Designing a nanobody against GreB

The target is the bacterial transcription elongation factor GreB: MGVYSLNLPSTDDWSDEDEEEQSGPPAIKGQGNYMTIVCAERIKAEIKDLLYVKRPEMVKTVTWAASNGDRSENADYHYGKKRLRQIDGRIRYLTKRMDSAVIIDPVAQQAVAGDKVLFGCTVTIENEEGEQKVVSIVGVDEIDTNCGRISWVSPVGQALLGAYEGDEIVVRTPGGDEEYEITQVAYLPLD

The starting nanobody, numbered sequentially rather than by an antibody scheme, is: QVQLVESGGSLVQPGGSLRLSCAASGRPISSYSMGWFRQAPGKEREFVAAISRRSGRTNYADSAKGRFTLSRDNTKNTVYLQMNSLKPDDTAVYYCAAAELLRRRHLTENYDYWGQGTQVTVSS

Computed backbone of the complex, before any changes:
Amino acid sequence: MGVYSLNLPSTDDWSDEDEEEQSGPPAIKGQGNYMTIVCAERIKAEIKDLLYVKRPEMVKTVTWAASNGDRSENADYHYGKKRLRQIDGRIRYLTKRMDSAVIIDPVAQQAVAGDKVLFGCTVTIENEEGEQKVVSIVGVDEIDTNCGRISWVSPVGQALLGAYEGDEIVVRTPGGDEEYEITQVAYLPLD
Amino acid sequence: QVQLVESGGSLVQPGGSLRLSCAASGRPISSYSMGWFRQAPGKEREFVAAISRRSGRTNYADSAKGRFTLSRDNTKNTVYLQMNSLKPDDTAVYYCAAAELLRRRHLTENYDYWGQGTQVTVSS
């Protein structure tokens, strides 16, 4: 059990304003909201920046613009109010993501997993043509296909979870089934 | 459709060595991932080693690591299990198995074809 637990700020510290705007994807079906420790740190830093830097700056801008005459015709005032709502929506979204998060340190997983594929694992797989690809199994908030970071709920992620180094797996795709062999299992920092 | 015949099982002293062979017929052994299992009296069949069909990569049970070596010779259509530093706990019937698609290499139900077994006995 390689869970790295973080003490998150209480939701009581963040405004739960009635904002209409939603800046994130729909809720992900599946068990749990897993994310790596690096992703969790990045999200917490963004919340802090929005809450203590970006939002206060925009409040000052809106207040200044409101003092400059007819508010109904003031483009700076209207854009500022819209931007402020976007900031508040983003804070609310990220806060909900962190409230449900199960934070995993990929390196710590090695002690529990051995050659078994768990969340946070970096896996080398080989297709039927002998072509190798390296993928890392991560949470939805940190997908990056250019770096081989795939969601644990994706077809490939699901086929890999619970498998062992040396296993052959099948991934069902619209184009047909794809076979892979797991040639290496590693637990690496994912920064 | 593939038939597997194990050979090489024998009586040996503790510390001794044996090489088991599993000869395949009917289909090329290169089309299968191959495994070795063993079953001692009164116990369930347990995983020993496996070799992947494409890469030749091997995986071993903890009880076999460092002592047993699994290899494959596609030209002879045979896999080998070299067993060194044998212990009385290694006494069992050893079975060769083949899978067209191997998942969870420790599970016997994931292997499609089985040999009849060869007896290995380690005693003084």

All structures and effects on binding here are computed, not measured, and reflect how a structure prediction model rates each interface.

We begin with R54S, in the binder's CDR2, where the arginine rests against target E128. The swap is predicted to be harmless. Serine only grazes target E168 and E181, while binder L101 picks up contact with target I169. The long, charged side chain seems dispensable here, but removing it brings no gain, so the starting design remains the running best.

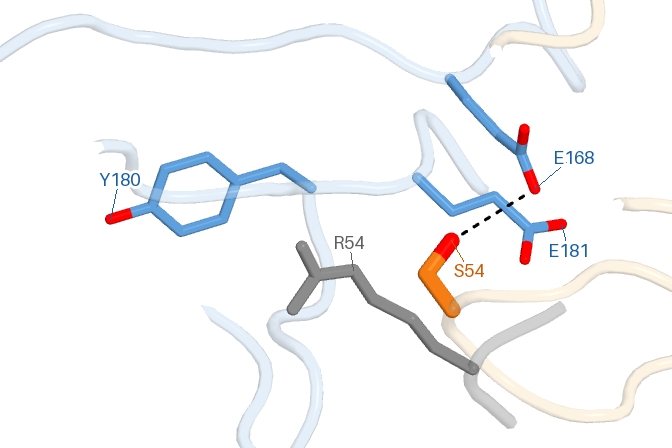
The R54S swap near target E168, Y180 and E181, with the old side chain in gray, the new one in orange and target residues in blue. Dashes in these pictures mark polar contacts in a single prediction; the discussion ignores those that don't recur across predictions.

The next candidate is L101W, in CDR3. The binder's leucine lies across target E168, V170 and E179. Predicted affinity is essentially unchanged, and the swap is not kept. The model cannot place this variant reliably, so we cannot say what the much larger tryptophan touches.

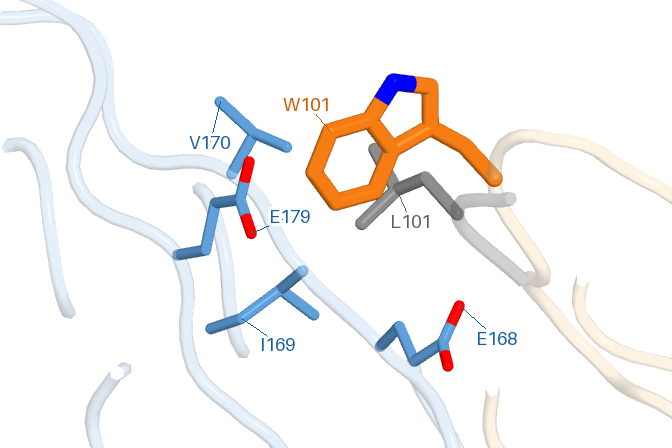
Binder swap L101W beside target E168, I169, V170 and E179.

R57N shortens a CDR2 side chain that leans on target T183. By the score, this candidate is level with the running best, which stands. The asparagine hydrogen-bonds to target E181, so one modest contact may simply be replacing another.

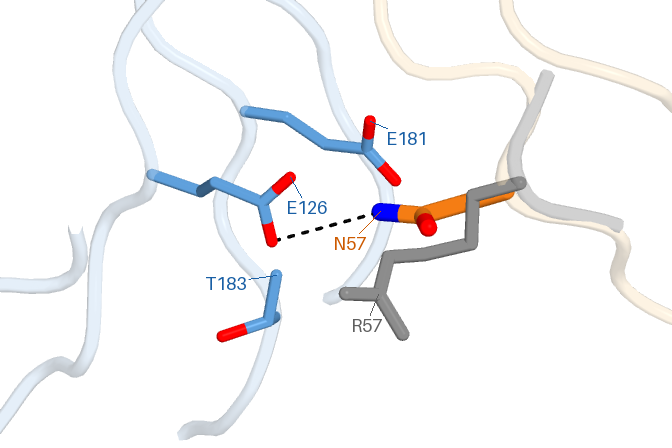
Binder swap R57N with target E126, E181 and T183.

R103P changes a CDR3 arginine that hydrogen-bonds to the backbone of target A159. The predicted effect is negative, and the arginine stays. The variant's pose is uncertain, but proline has no hydrogen-bond donor and restricts the backbone, and either property could be costly in a loop lying against the target.

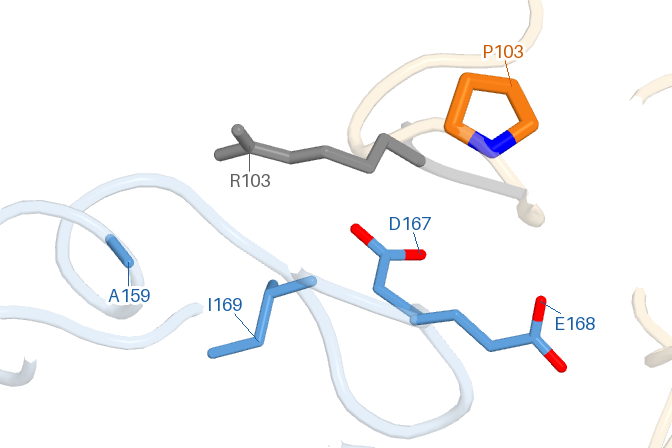
Binder swap R103P near target A159, D167, E168 and I169.

In L102Q, the residue being replaced uses its main chain to hydrogen-bond with target E168, including a backbone-to-backbone bond at this strand. The swap is expected to leave affinity about where it was, and it is not adopted. Glutamine could in principle make the same main-chain bonds, though the modelled pose is too doubtful to confirm this.

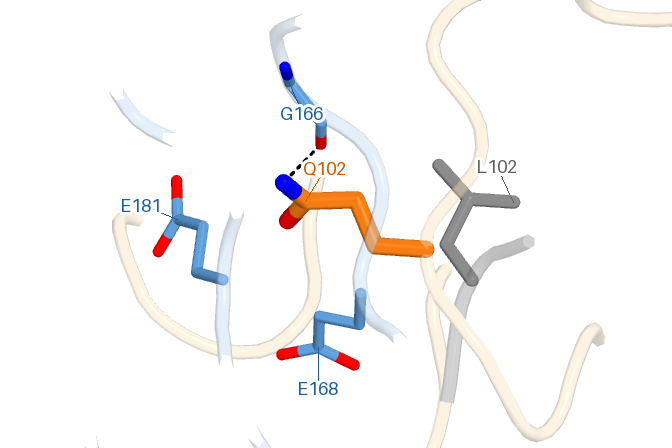
Binder swap L102Q with target G166, E168 and E181.

R104G removes a whole side chain from CDR3, at a residue whose backbone hydrogen-bonds to target D167. This is predicted to be harmless, without displacing the running best. Glycine keeps the bond to D167, which suggests that the main chain does the useful work at this position.

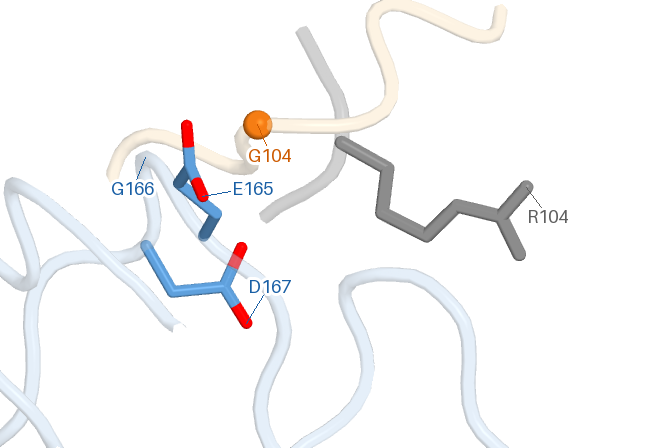
Binder swap R104G beside target E165, G166 and D167.

R54H returns to the CDR2 arginine that rests against target E128. Predicted affinity increases, and this candidate becomes the running best. Histidine preserves the E128 contact and adds a hydrogen bond to target E179. Its compact ring probably suits the spacing of these glutamates, offering both a surface to lean on and a well-placed donor, a combination that neither arginine nor serine provides in the models.

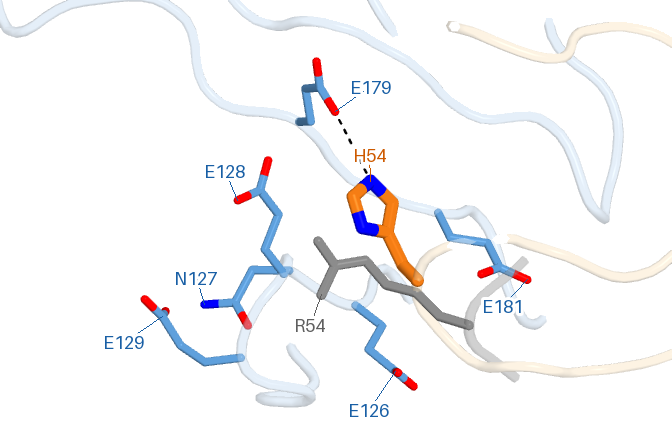
Binder swap R54H among target E126, E128, E179 and E181.

With H54 in place, L102Y puts an aromatic ring on the CDR3 residue whose backbone pairs with target E168. The candidate is far inferior by the score and is dropped. No trustworthy pose emerges. One possibility is that a rigid, bulky ring cannot fit while the two backbones stay close, whereas flexible glutamine can.

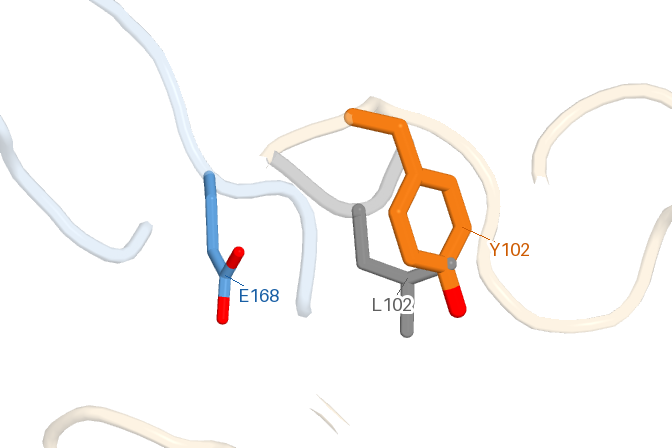
Binder swap L102Y next to target E168.

L102F replaces the same leucine, with its main-chain bonds to target E168, by a ring without a hydroxyl. Predicted affinity decreases sharply, so leucine is retained. The placement is again unreliable, but the similar results for both aromatics point to the ring, rather than tyrosine's hydroxyl, as the likely difficulty.

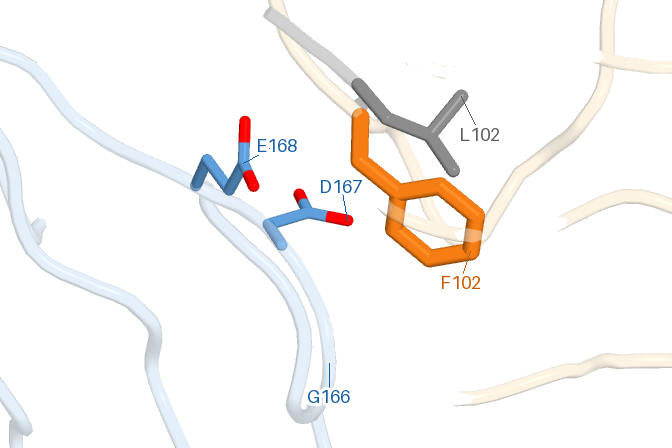
Binder swap L102F with target G166, D167 and E168.

R103P is now tested in the H54 background, where the binder's arginine lies against target D167. The swap is predicted to be very harmful and is discarded. Although the model gives no dependable structure, proline has now fared poorly in both backgrounds, suggesting that the problem is local to this part of CDR3.

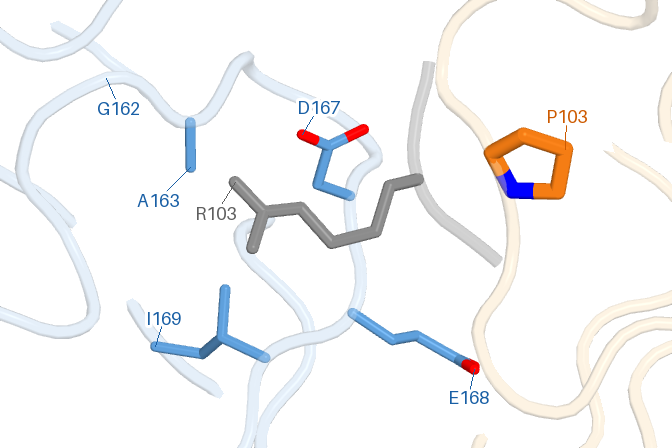
Binder swap R103P near target G162, A163, D167, E168 and I169.

S52I exchanges a small polar CDR2 residue, hydrogen-bonded to target E181, for a branched hydrophobic one. It is expected to enhance affinity and joins H54 in the running best. Isoleucine nestles against target E168 and E181. Its neighbours adjust too: binder R53 gains a salt bridge to E168, and binder R57 leaves T183 and forms a salt bridge with E181. Glutamate has a nonpolar stem as well as a charged tip, so isoleucine may be covering the stems while the arginines pair with the tips.

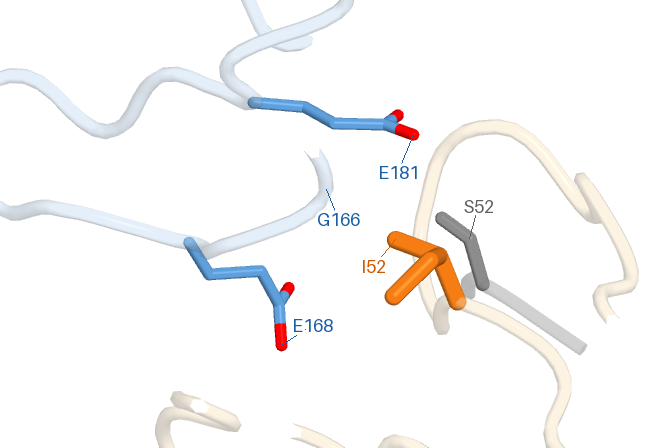
Binder swap S52I with target G166, E168 and E181.

L101I moves the branch point of a CDR3 side chain that currently touches target E168, I169 and V170. The predicted effect is neutral, and the running best is unchanged. Isoleucine contacts E168, V170 and E179, while binder R53 loses its salt bridge to E168. Together with the tryptophan result, this suggests that the position accepts hydrophobic side chains of varied shape.

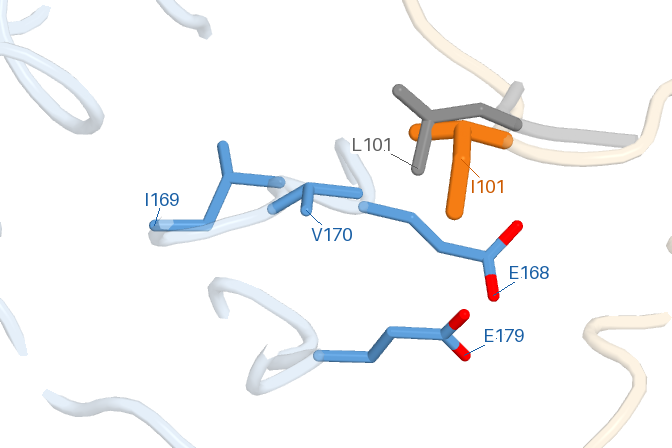
Binder swap L101I against target E168, I169, V170 and E179.

R53K keeps the positive charge on a CDR2 residue that forms salt bridges with target E168 and E179. This candidate is superior by the score, so K53 is carried forward with I52 and H54. Lysine bridges the same glutamates, and the contacts alone do not explain the gain. Its smaller charged group may simply fit between them more easily.

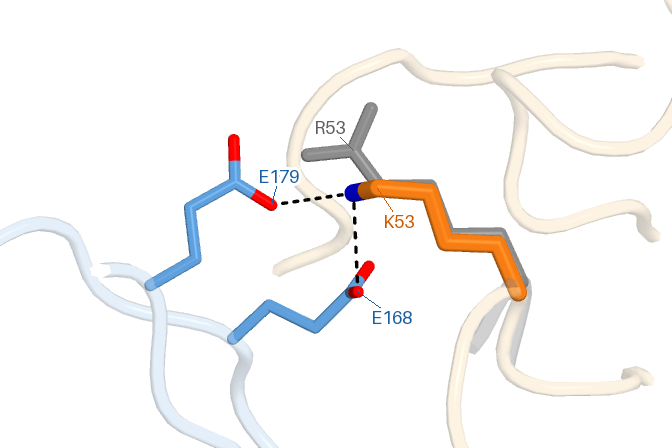
Binder swap R53K with target E168 and E179.

R103L makes a CDR3 side chain nonpolar. In the running best, this arginine lies against target D167 and hydrogen-bonds to the backbone of E168. The swap is expected to reduce affinity and is set aside. Leucine still touches D167 but loses the hydrogen bond, and it offers no positive charge to an acidic surface. Either loss could contribute, as it could with proline.

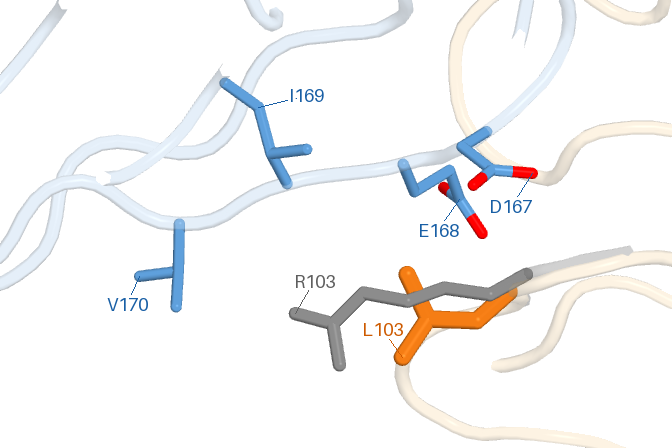
Binder swap R103L beside target D167, E168, I169 and V170.

L102D introduces a short, acidic side chain where the binder's backbone bonds to target E168. The predicted effect is strongly negative, and the swap goes no further. With the pose unresolved, the reason is conjecture, but a carboxylate would probably be repelled by nearby target D167 and E168. The earlier tolerance of neutral glutamine suggests that polarity alone is not the problem.

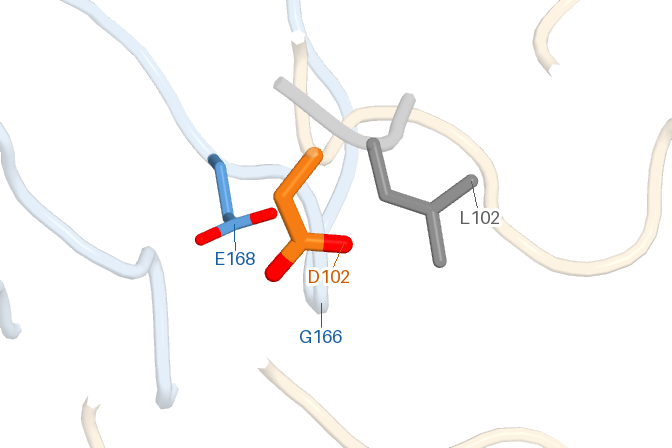
Binder swap L102D near target G166 and E168.

R104V alters the CDR3 arginine that now leans on target Y164 while its backbone bonds to D167. Predicted affinity decreases steeply, so R104 stays. Valine still touches Y164, but the bond to D167 is gone. Because glycine kept that bond and was tolerated, albeit in the starting design, the likelier cause is that valine's branching close to the backbone distorts the loop, rather than that a charge is lost.

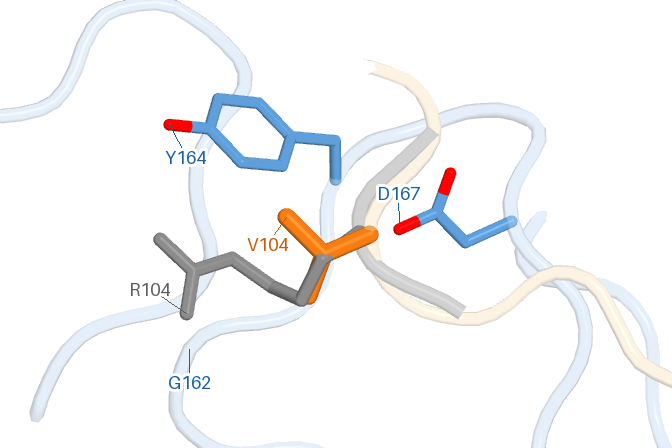
Binder swap R104V with target G162, Y164 and D167.

S33N enlarges a CDR1 serine that hydrogen-bonds to target E168. The candidate is markedly inferior by the score and is not taken forward. Asparagine also bonds to E168, but binder K53 loses its salt bridge to that residue, and binder R103 loses its bond to the E168 backbone. The larger side chain seems to crowd a spot where all three CDRs meet, preserving its own contact at the expense of others.

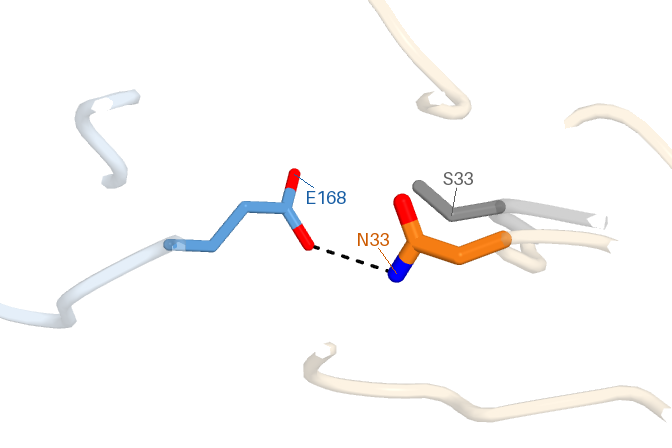
Binder swap S33N next to target E168.

R103K substitutes one basic residue for another at the CDR3 position that touches target D167 and bonds to the E168 backbone. It is predicted to be harmless but no improvement, so the running best holds. Lysine keeps the D167 contact without the hydrogen bond. Leucine does the same yet fares worse, which suggests that positive charge matters more here than that particular bond.

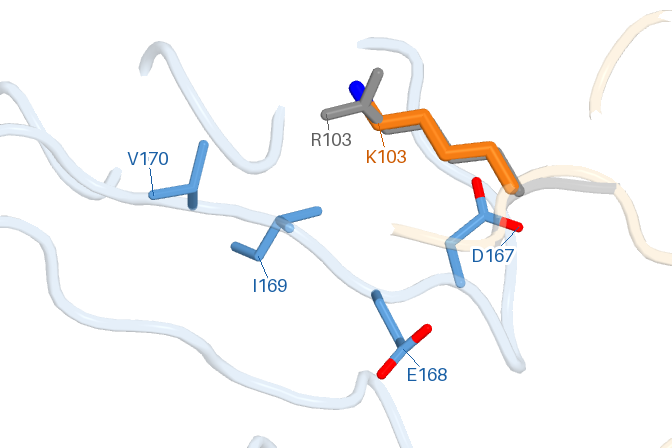
Binder swap R103K beside target D167, E168, I169 and V170.

The best design overall carries S52I, R53K and R54H, all in CDR2. It is far superior to the starting nanobody by the score, and its interface is modelled with confidence.

Its sequence is: QVQLVESGGSLVQPGGSLRLSCAASGRPISSYSMGWFRQAPGKEREFVAAIIKHSGRTNYADSAKGRFTLSRDNTKNTVYLQMNSLKPDDTAVYYCAAAELLRRRHLTENYDYWGQGTQVTVSS

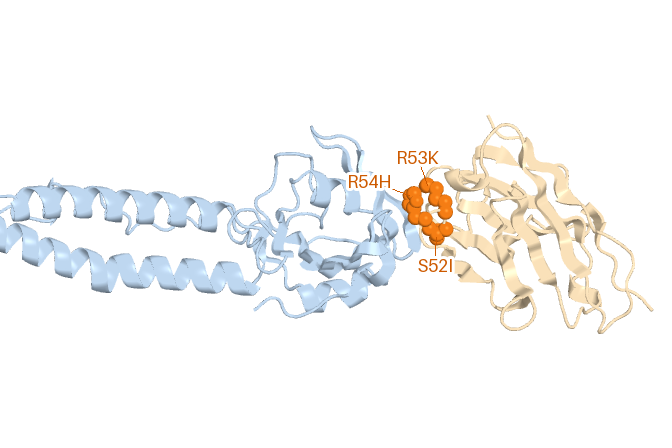
The whole final complex, with the target in pale blue, the binder in pale orange and the side chains that differ from the start as orange spheres.

The predictions favor a binder that complements an acidic patch of GreB strands centred on E168, combining positive charge, close packing and backbone hydrogen bonds. In CDR2, they favor isoleucine at binder position 52 against target E168 and E181, lysine at 53 bridging E168 and E179, and histidine at 54 touching E128 and bonding to E179. Binder S55, never varied, bonds to target E181, and R57 forms salt bridges with E126 and E181. In CDR1, position 33 appears to need a small hydrogen-bonding residue such as serine, which reaches target E168 without disturbing its neighbours.

In CDR3, the predictions favor keeping the main-chain bonds from binder position 102 to target E168 and from 104 to D167. Leucine suits 102, with glutamine apparently tolerated. Arginine suits 104, where glycine is also accepted in the starting design. Position 103 prefers a basic side chain, while 101, over target V170, is equally content with the hydrophobic residues tried. The swaps to avoid, by these predictions, are asparagine at 33, aromatic rings or aspartate at 102, proline or leucine at 103, and valine at 104.